# Side-chain substitutions in a minibinder against CbiX

The target is the cobalamin biosynthesis protein CbiX from an unclassified Candidatus Omnitrophota bacterium.

Target sequence: MKHFLVVSHGSRSPKTKQEMTALVAKLKEKVRSGQVSYAFLEIESPSIPQAVDNSVKEGAAEIVLVLNFLNPGRHVDEDVPRIVQEAQKKYPKVSFRITQPVGQHSKIVDLFLDMM

Starting binder sequence: NPVKKIKIDVEKDKDGGWDFNFIVYRENGEIDFAVVTAKMKDKEAKKLFEKMKKKLEEAPPEDLEKALKEFKEELEKWNKQ

A model of the two together, with the target as the first chain:
Amino acid sequence: MKHFLVVSHGSRSPKTKQEMTALVAKLKEKVRSGQVSYAFLEIESPSIPQAVDNSVKEGAAEIVLVLNFLNPGRHVDEDVPRIVQEAQKKYPKVSFRITQPVGQHSKIVDLFLDMM
Amino acid sequence: NPVKKIKIDVEKDKDGGWDFNFIVYRENGEIDFAVVTAKMKDKEAKKLFEKMKKKLEEAPPEDLEKALKEFKEELEKWNKQ
């Protein structure tokens, strides 16, 4: 079973989790198969390791971390991959993948144009 | 999607095997992961790790997927001994 974890940086604002809850709810309406949840890199729960543990408990064979970031950087290039490498060691039979940041997707230009 | 680079590390697991971990960075920014556990002596694991690390660091990007496939096959041979 495939699980999608929408990953955000996290913040001290409760609005961040509220926005992620709403985004995940909309993604669940559109996903053909698999589970959708969220995780935070810092500050808020669930953390990425906690969300991975929960996904595995729910029977995930594949976990895809969908990066809710605009830009690459240390978090995208180093921090998230390091965390996921540790998860891969803990769950050797689970397949892990990290997407590019959403801001780097080819459709981002279309999104900006729609907003302009 | 084409591979941009591959990082490898190796760890001895608690059952006496060696976990060879690969992080695959792709040109489109996606990252995927592979692990192959193989039972081998410490000296052999360290020698194979250094060989694989050097090959992955020196290979041109277009050769990396083939190199990864060959290393996985080589590690599987150790499991059949």

All structures and binding outcomes described here are computed predictions, not experimental measurements.

(1) Glu11Asp/Phe33Met/Val35Pro is made in the starting design, which serves as the reference until a mutant improves on it. Binder Glu11 forms a salt bridge with target Lys89, Val35 touches target Gln88 and Pro92, and Phe33 lies against target Pro81, Val84, Gln85, Gln88, Phe96 and Ile98. Predicted binding is about the same. Asp11 loses the salt bridge and Met33 covers less of the target, but its backbone bonds to target Phe96, and Pro35 extends its contacts to target Lys93, Val94 and Ser95. Gains and losses may cancel.

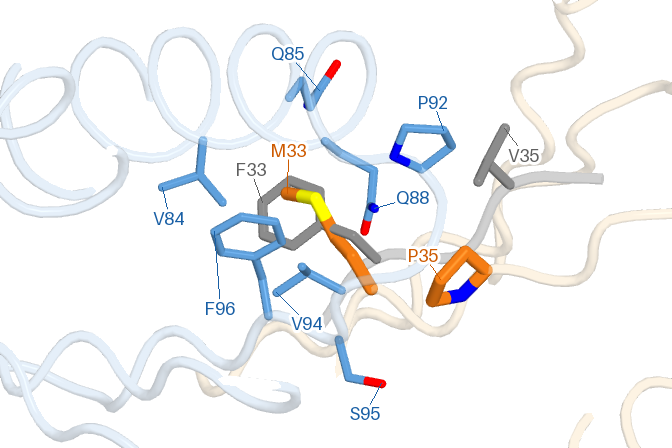
Phe33Met and Val35Pro near target Val84, Gln88, Pro92 and Phe96, with old side chains gray, new ones orange and target residues blue. The close-ups each come from a single predicted structure, whose polar contacts are dashed; the discussion ignores those that don't recur across predictions.

(2) Glu30Asn replaces a residue in the binder's third strand that forms a salt bridge with target Arg97. The mutant is predicted to bind more weakly. Asn30 hydrogen-bonds to the backbone of target Gln100, which apparently does not compensate for the lost charge pair.

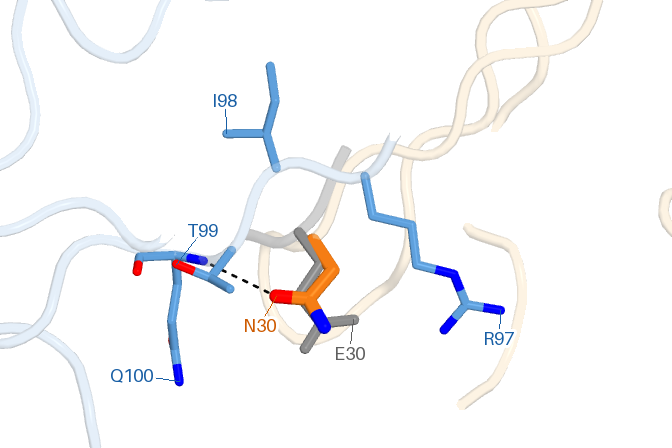
Glu30Asn beside target Arg97, Thr99 and Gln100.

(3) Gly29Asp/Glu30Asp/Ile31Glu alters the same strand. Gly29 grazes target residues 98–100, Glu30 pairs with target Arg97, and Ile31 meets target Ile98 through packing and backbone hydrogen bonding. The result is a far poorer predicted binder, with no reliable placement on the target. A charge beside nonpolar Ile98 or the loss of glycine's flexibility could be responsible.

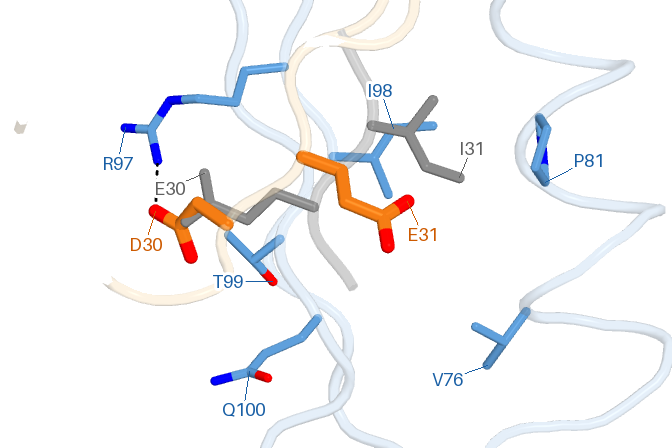
Glu30Asp and Ile31Glu with target Pro81, Arg97 and Ile98.

(4) Ala34Thr changes a third-strand residue that has no persistent target contact. Predicted binding is essentially unchanged. Thr34 touches target Ser95, a gain perhaps offset as binder Glu11 loses its salt bridge and binder Ile23 leaves target Gln85.

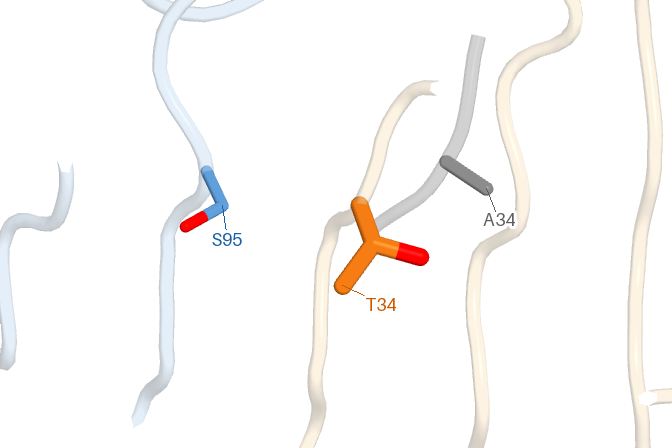
Ala34Thr beside target Ser95.

(5) Trp18Phe/Asp19Gln/Val35Ser alters two second-strand residues without stable target contacts, along with Val35, which rests on target Gln88 and Pro92. This mutant is predicted to bind far more tightly and becomes the reference. Gln19 hydrogen-bonds to the backbone of target Gln88 and touches Pro92, Ser35 keeps valine's partners, and Phe18 stays off the interface. The binder backbone also gains hydrogen bonds, from Phe33 to target Phe96 and from Ala34 to target Gln88. The longer, neutral glutamine and smaller serine may help the strands settle against the target, although their effects are not separated.

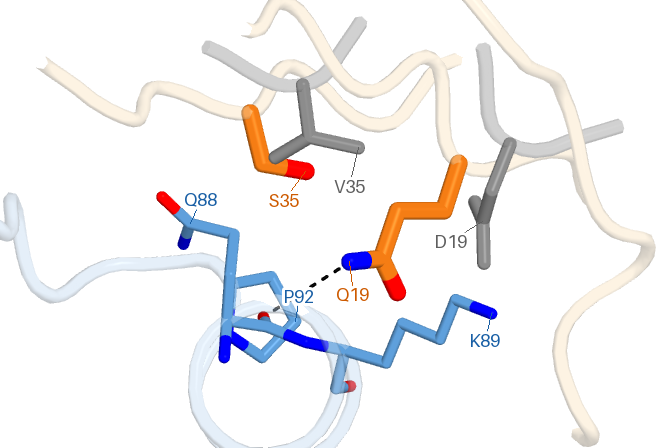
Val35Ser and Asp19Gln with target Gln88, Lys89 and Pro92.

(6) Gln19Ile/Phe33Thr/Ser35Gln replaces both residues facing target Gln88 and Pro92, and the ring covering the hydrophobic patch of target Pro81, Val84, Phe96 and Ile98. The combination is predicted to impair binding severely, and the binder's position becomes uncertain. Isoleucine cannot make glutamine's side-chain hydrogen bond, and threonine is probably too small for the patch.

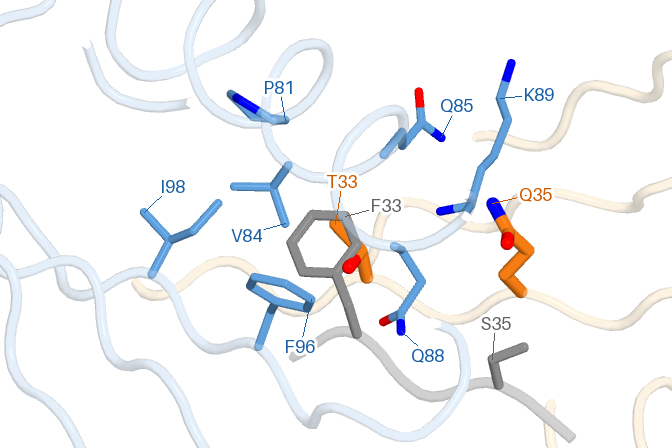
Phe33Thr and Ser35Gln with target Val84, Gln88 and Phe96.

(7) Phe33Tyr adds a hydroxyl to the ring on that patch. Predicted binding stays level with the reference. Tyr33 keeps most of the packing and hydrogen-bonds to the backbone of target Pro81, while binder Gln19 loses its bond to target Gln88. The shared aromatic ring seems to matter more than the hydroxyl.

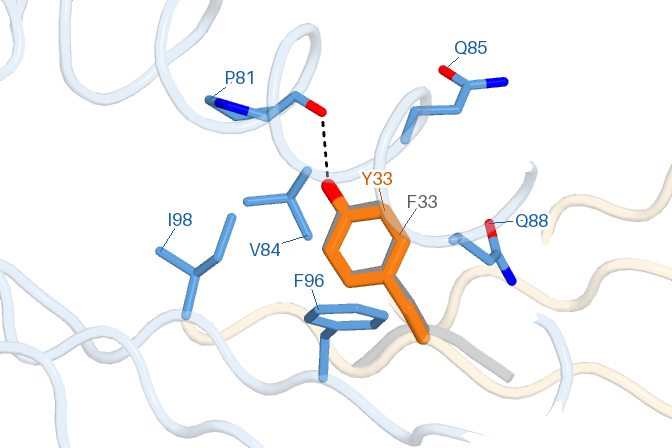
Phe33Tyr among target Pro81, Val84, Phe96 and Ile98.

(8) Gln19Arg/Ile31His/Ser35Asp changes the pair facing target Gln88 and Pro92, together with Ile31, which touches target Pro81 and pairs with the Ile98 backbone. The mutant is predicted to bind far more weakly. No dependable bound structure emerges, so the new charges and the more polar side chain at position 31 all remain possible causes.

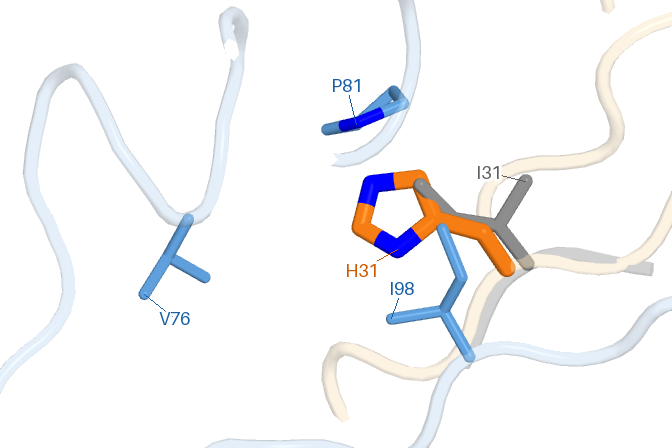
Ile31His near target Val76, Pro81 and Ile98.

(9) Gly29Glu/Asp32Gln/Phe33Tyr affects the third strand, where Gly29 brushes target Ile98, Asp32 lies against target Arg97 and Phe33 covers the patch. It is a poorer predicted binder. The contacts change too little to explain this: Glu29 remains peripheral, Gln32 still meets Arg97, and Tyr33 sits as in mutant 7. Since tyrosine alone is neutral, the other substitutions, or the combination, probably account for the decline.

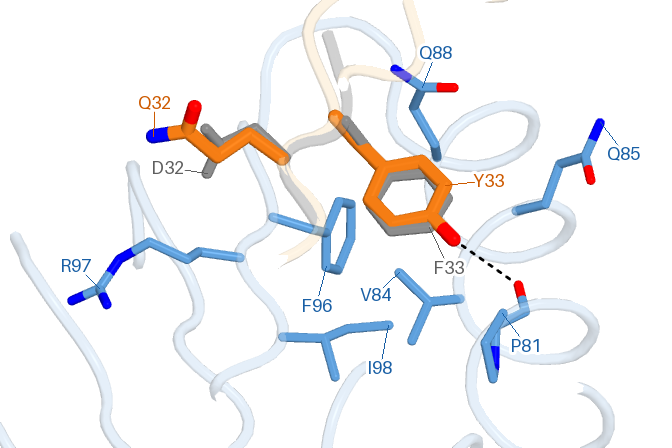
Phe33Tyr and Asp32Gln with target Pro81, Phe96 and Arg97.

(10) Gln19Glu/Asn21Gln/Phe33Val alters the glutamine bonded to target Gln88, a second-strand asparagine in marginal contact with target Gln88 and Lys89, and the ring on the patch. Predicted binding is much weaker, and the complex cannot be modelled reliably. Glutamate cannot donate glutamine's hydrogen bond, and valine probably leaves much of the patch uncovered.

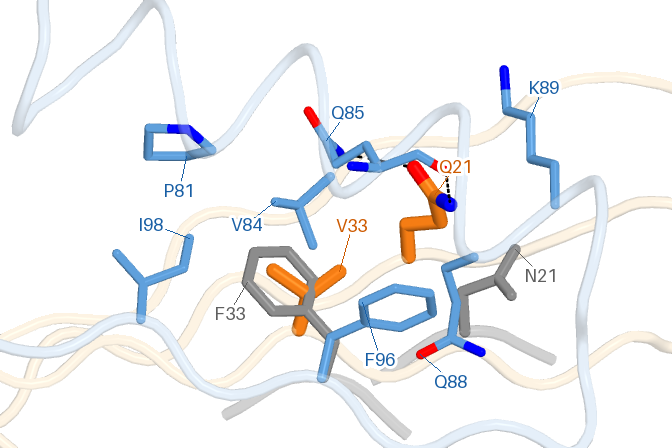
Phe33Val and Asn21Gln with target Val84, Gln88, Lys89 and Phe96.

(11) Asp32Phe replaces the aspartate resting against target Arg97. It makes no appreciable difference to predicted binding. Phe32 lies on target Ser95 instead, and binder Gln19 and Ser35 lose contacts with target Gln88. The acid may be dispensable here because binder Glu30 still pairs with Arg97.

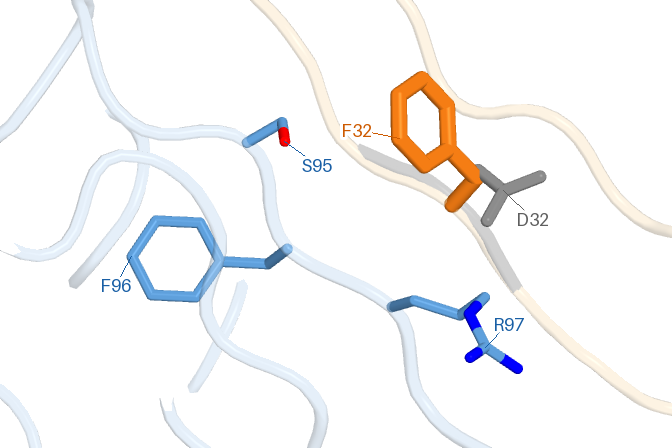
Asp32Phe beside target Ser95, Phe96 and Arg97.

(12) Ile23Leu/Phe33Ser/Ser35Trp changes a second-strand contact with target Gln85, the ring on the patch, and the serine against target Gln88 and Pro92. This is a much poorer predicted binder, without a well-defined docking position. Serine presumably cannot replace the ring's packing, and tryptophan may crowd position 35.

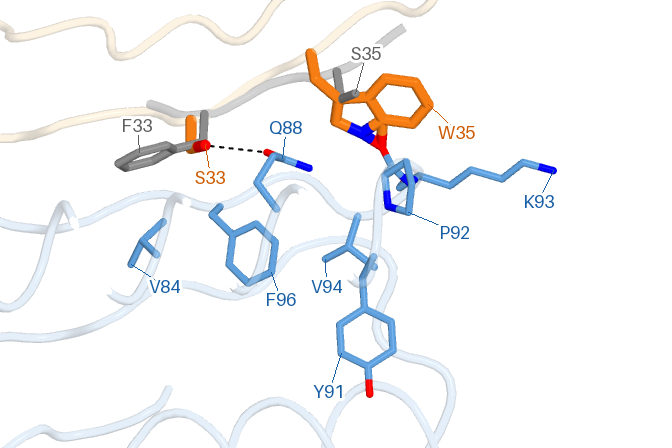
Phe33Ser and Ser35Trp with target Val84, Gln88, Pro92 and Phe96.

(13) Ile23Arg/Glu30Met/Phe33Met replaces the binder residues that meet target Gln85, Arg97 and the patch, respectively. The substitutions are predicted to impair binding. Met33 still covers the patch, but Met30 touches Arg97 without a salt bridge. Arg23 bonds to the backbone of target Asp77 while approaching the like-charged target Arg82. Binder Glu11 similarly nears target Glu86, and binder Gln19 loses its contacts. Poorer charge matching is a plausible cause.

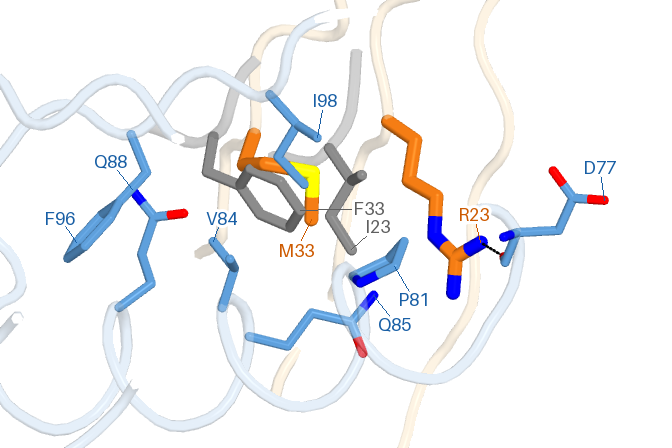
Phe33Met and Ile23Arg with target Asp77, Pro81, Gln85 and Phe96.

(14) Ala34Thr is now made in the mutant 5 background, where the Ala34 backbone hydrogen-bonds to target Gln88. It is predicted to improve binding and is carried forward in a new reference. Thr34 keeps that bond, while binder Asn21 and the Phe22 backbone also engage Gln88. Threonine's preference for strands may help, but the same new contacts bring no net gain in mutant 7, so the cause is unclear. The contrast with mutant 4 shows that a substitution's effect can depend on its background.

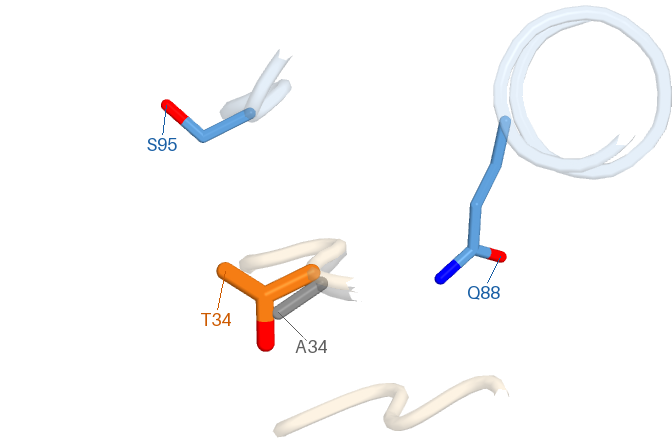
Ala34Thr with target Gln88 and Ser95.

(15) Glu11Ser/Phe22Trp/Phe33Tyr alters the first-strand glutamate lying on target Lys89, a residue whose backbone bonds to target Gln88, and the ring on the patch. The mutant is predicted to bind far more weakly. Ser11 loses steady contact with the target, Trp22 retains the backbone bond, and Tyr33 sits as before. Losing the acid near Lys89 or accommodating the bulky tryptophan may contribute, but the contacts do not explain so large a drop.

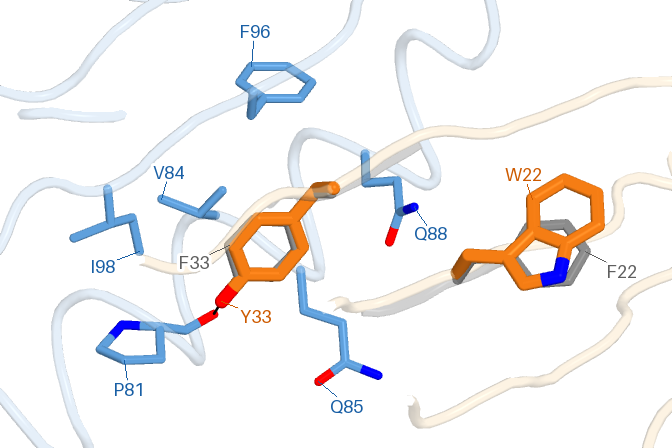
Phe33Tyr and Phe22Trp with target Pro81, Gln88 and Phe96.

(16) Asn21Ile/Glu30Asn/Ala67Leu changes the asparagine touching target Gln88, the glutamate paired with target Arg97, and a second-helix residue outside the interface. It is a better predicted binder and becomes the reference. Ile21 lies against target Gln88 and Lys89, and binder Glu11 regains its salt bridge to that lysine. Asn30 bonds to the backbone of target Gln100, as in mutant 2, but here binder Asp32 takes over the salt bridge to Arg97. This handover may explain why Asn30 is now tolerated, though no single substitution can be credited with the gain.

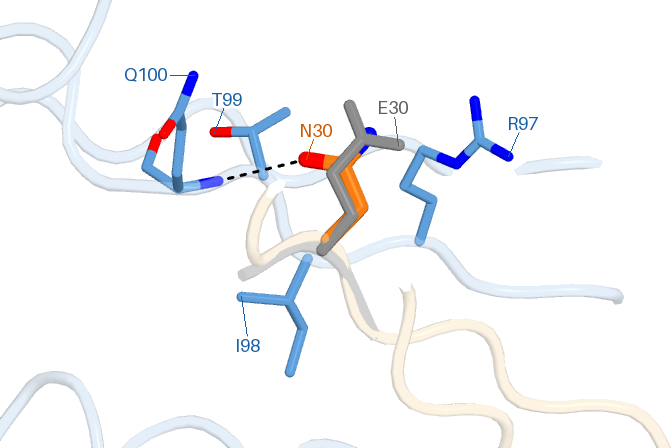
Glu30Asn with target Arg97, Ile98 and Gln100.

(17) Asp32Gln replaces the aspartate now paired with target Arg97. It is predicted to impair binding. Gln32 touches the arginine without a salt bridge, and binder Phe33 loses contact with target Ile98. With Glu30 gone, the charge at position 32 appears to matter as it does not in mutant 11.

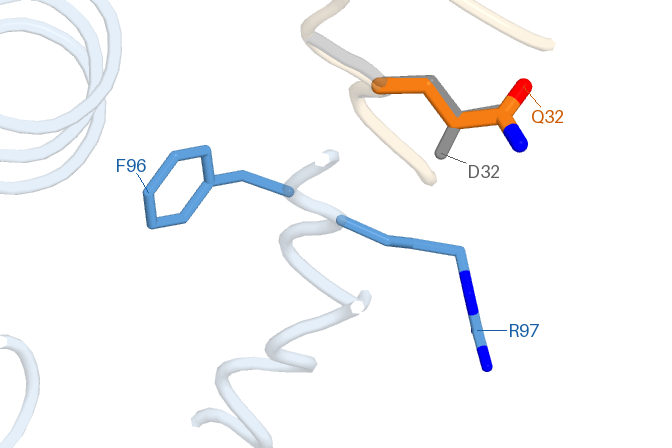
Asp32Gln beside target Phe96 and Arg97.

The best design is mutant 16, which carries Trp18Phe/Asp19Gln/Asn21Ile/Glu30Asn/Ala34Thr/Val35Ser/Ala67Leu and is predicted to bind far more tightly than the starting design, with a confidently modelled interface.

Final binder sequence: NPVKKIKIDVEKDKDGGFQFIFIVYRENGNIDFTSVTAKMKDKEAKKLFEKMKKKLEEAPPEDLEKLLKEFKEELEKWNKQ

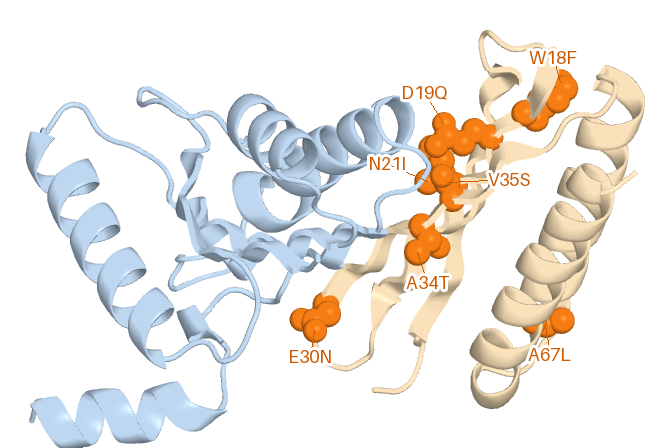
The final complex, with the target pale blue, the binder pale orange and side chains that differ from the start shown as orange spheres.

Against this target, the predictions favor a binder strand that pairs, through the backbone at positions 31 and 33, with target Ile98 and Phe96. Position 33 calls for a large hydrophobic side chain to cover the patch between the target's helix and strand. Phenylalanine serves, and tyrosine or methionine is tolerated in some backgrounds. Target Arg97 is best met by an acid at binder position 30 or 32, and target Lys89 is well matched by Glu11 and a nonpolar Ile21. Around target Gln88 and Pro92, the favored combination is a hydrogen-bonding glutamine at 19, threonine at 34 and a small residue such as serine at 35.

The predictions disfavor leaving target Arg97 without an acidic partner. They also argue against small residues at binder position 33, polar or charged ones at 31, and replacing Gln19, although these cautions rest on mutants with several simultaneous substitutions.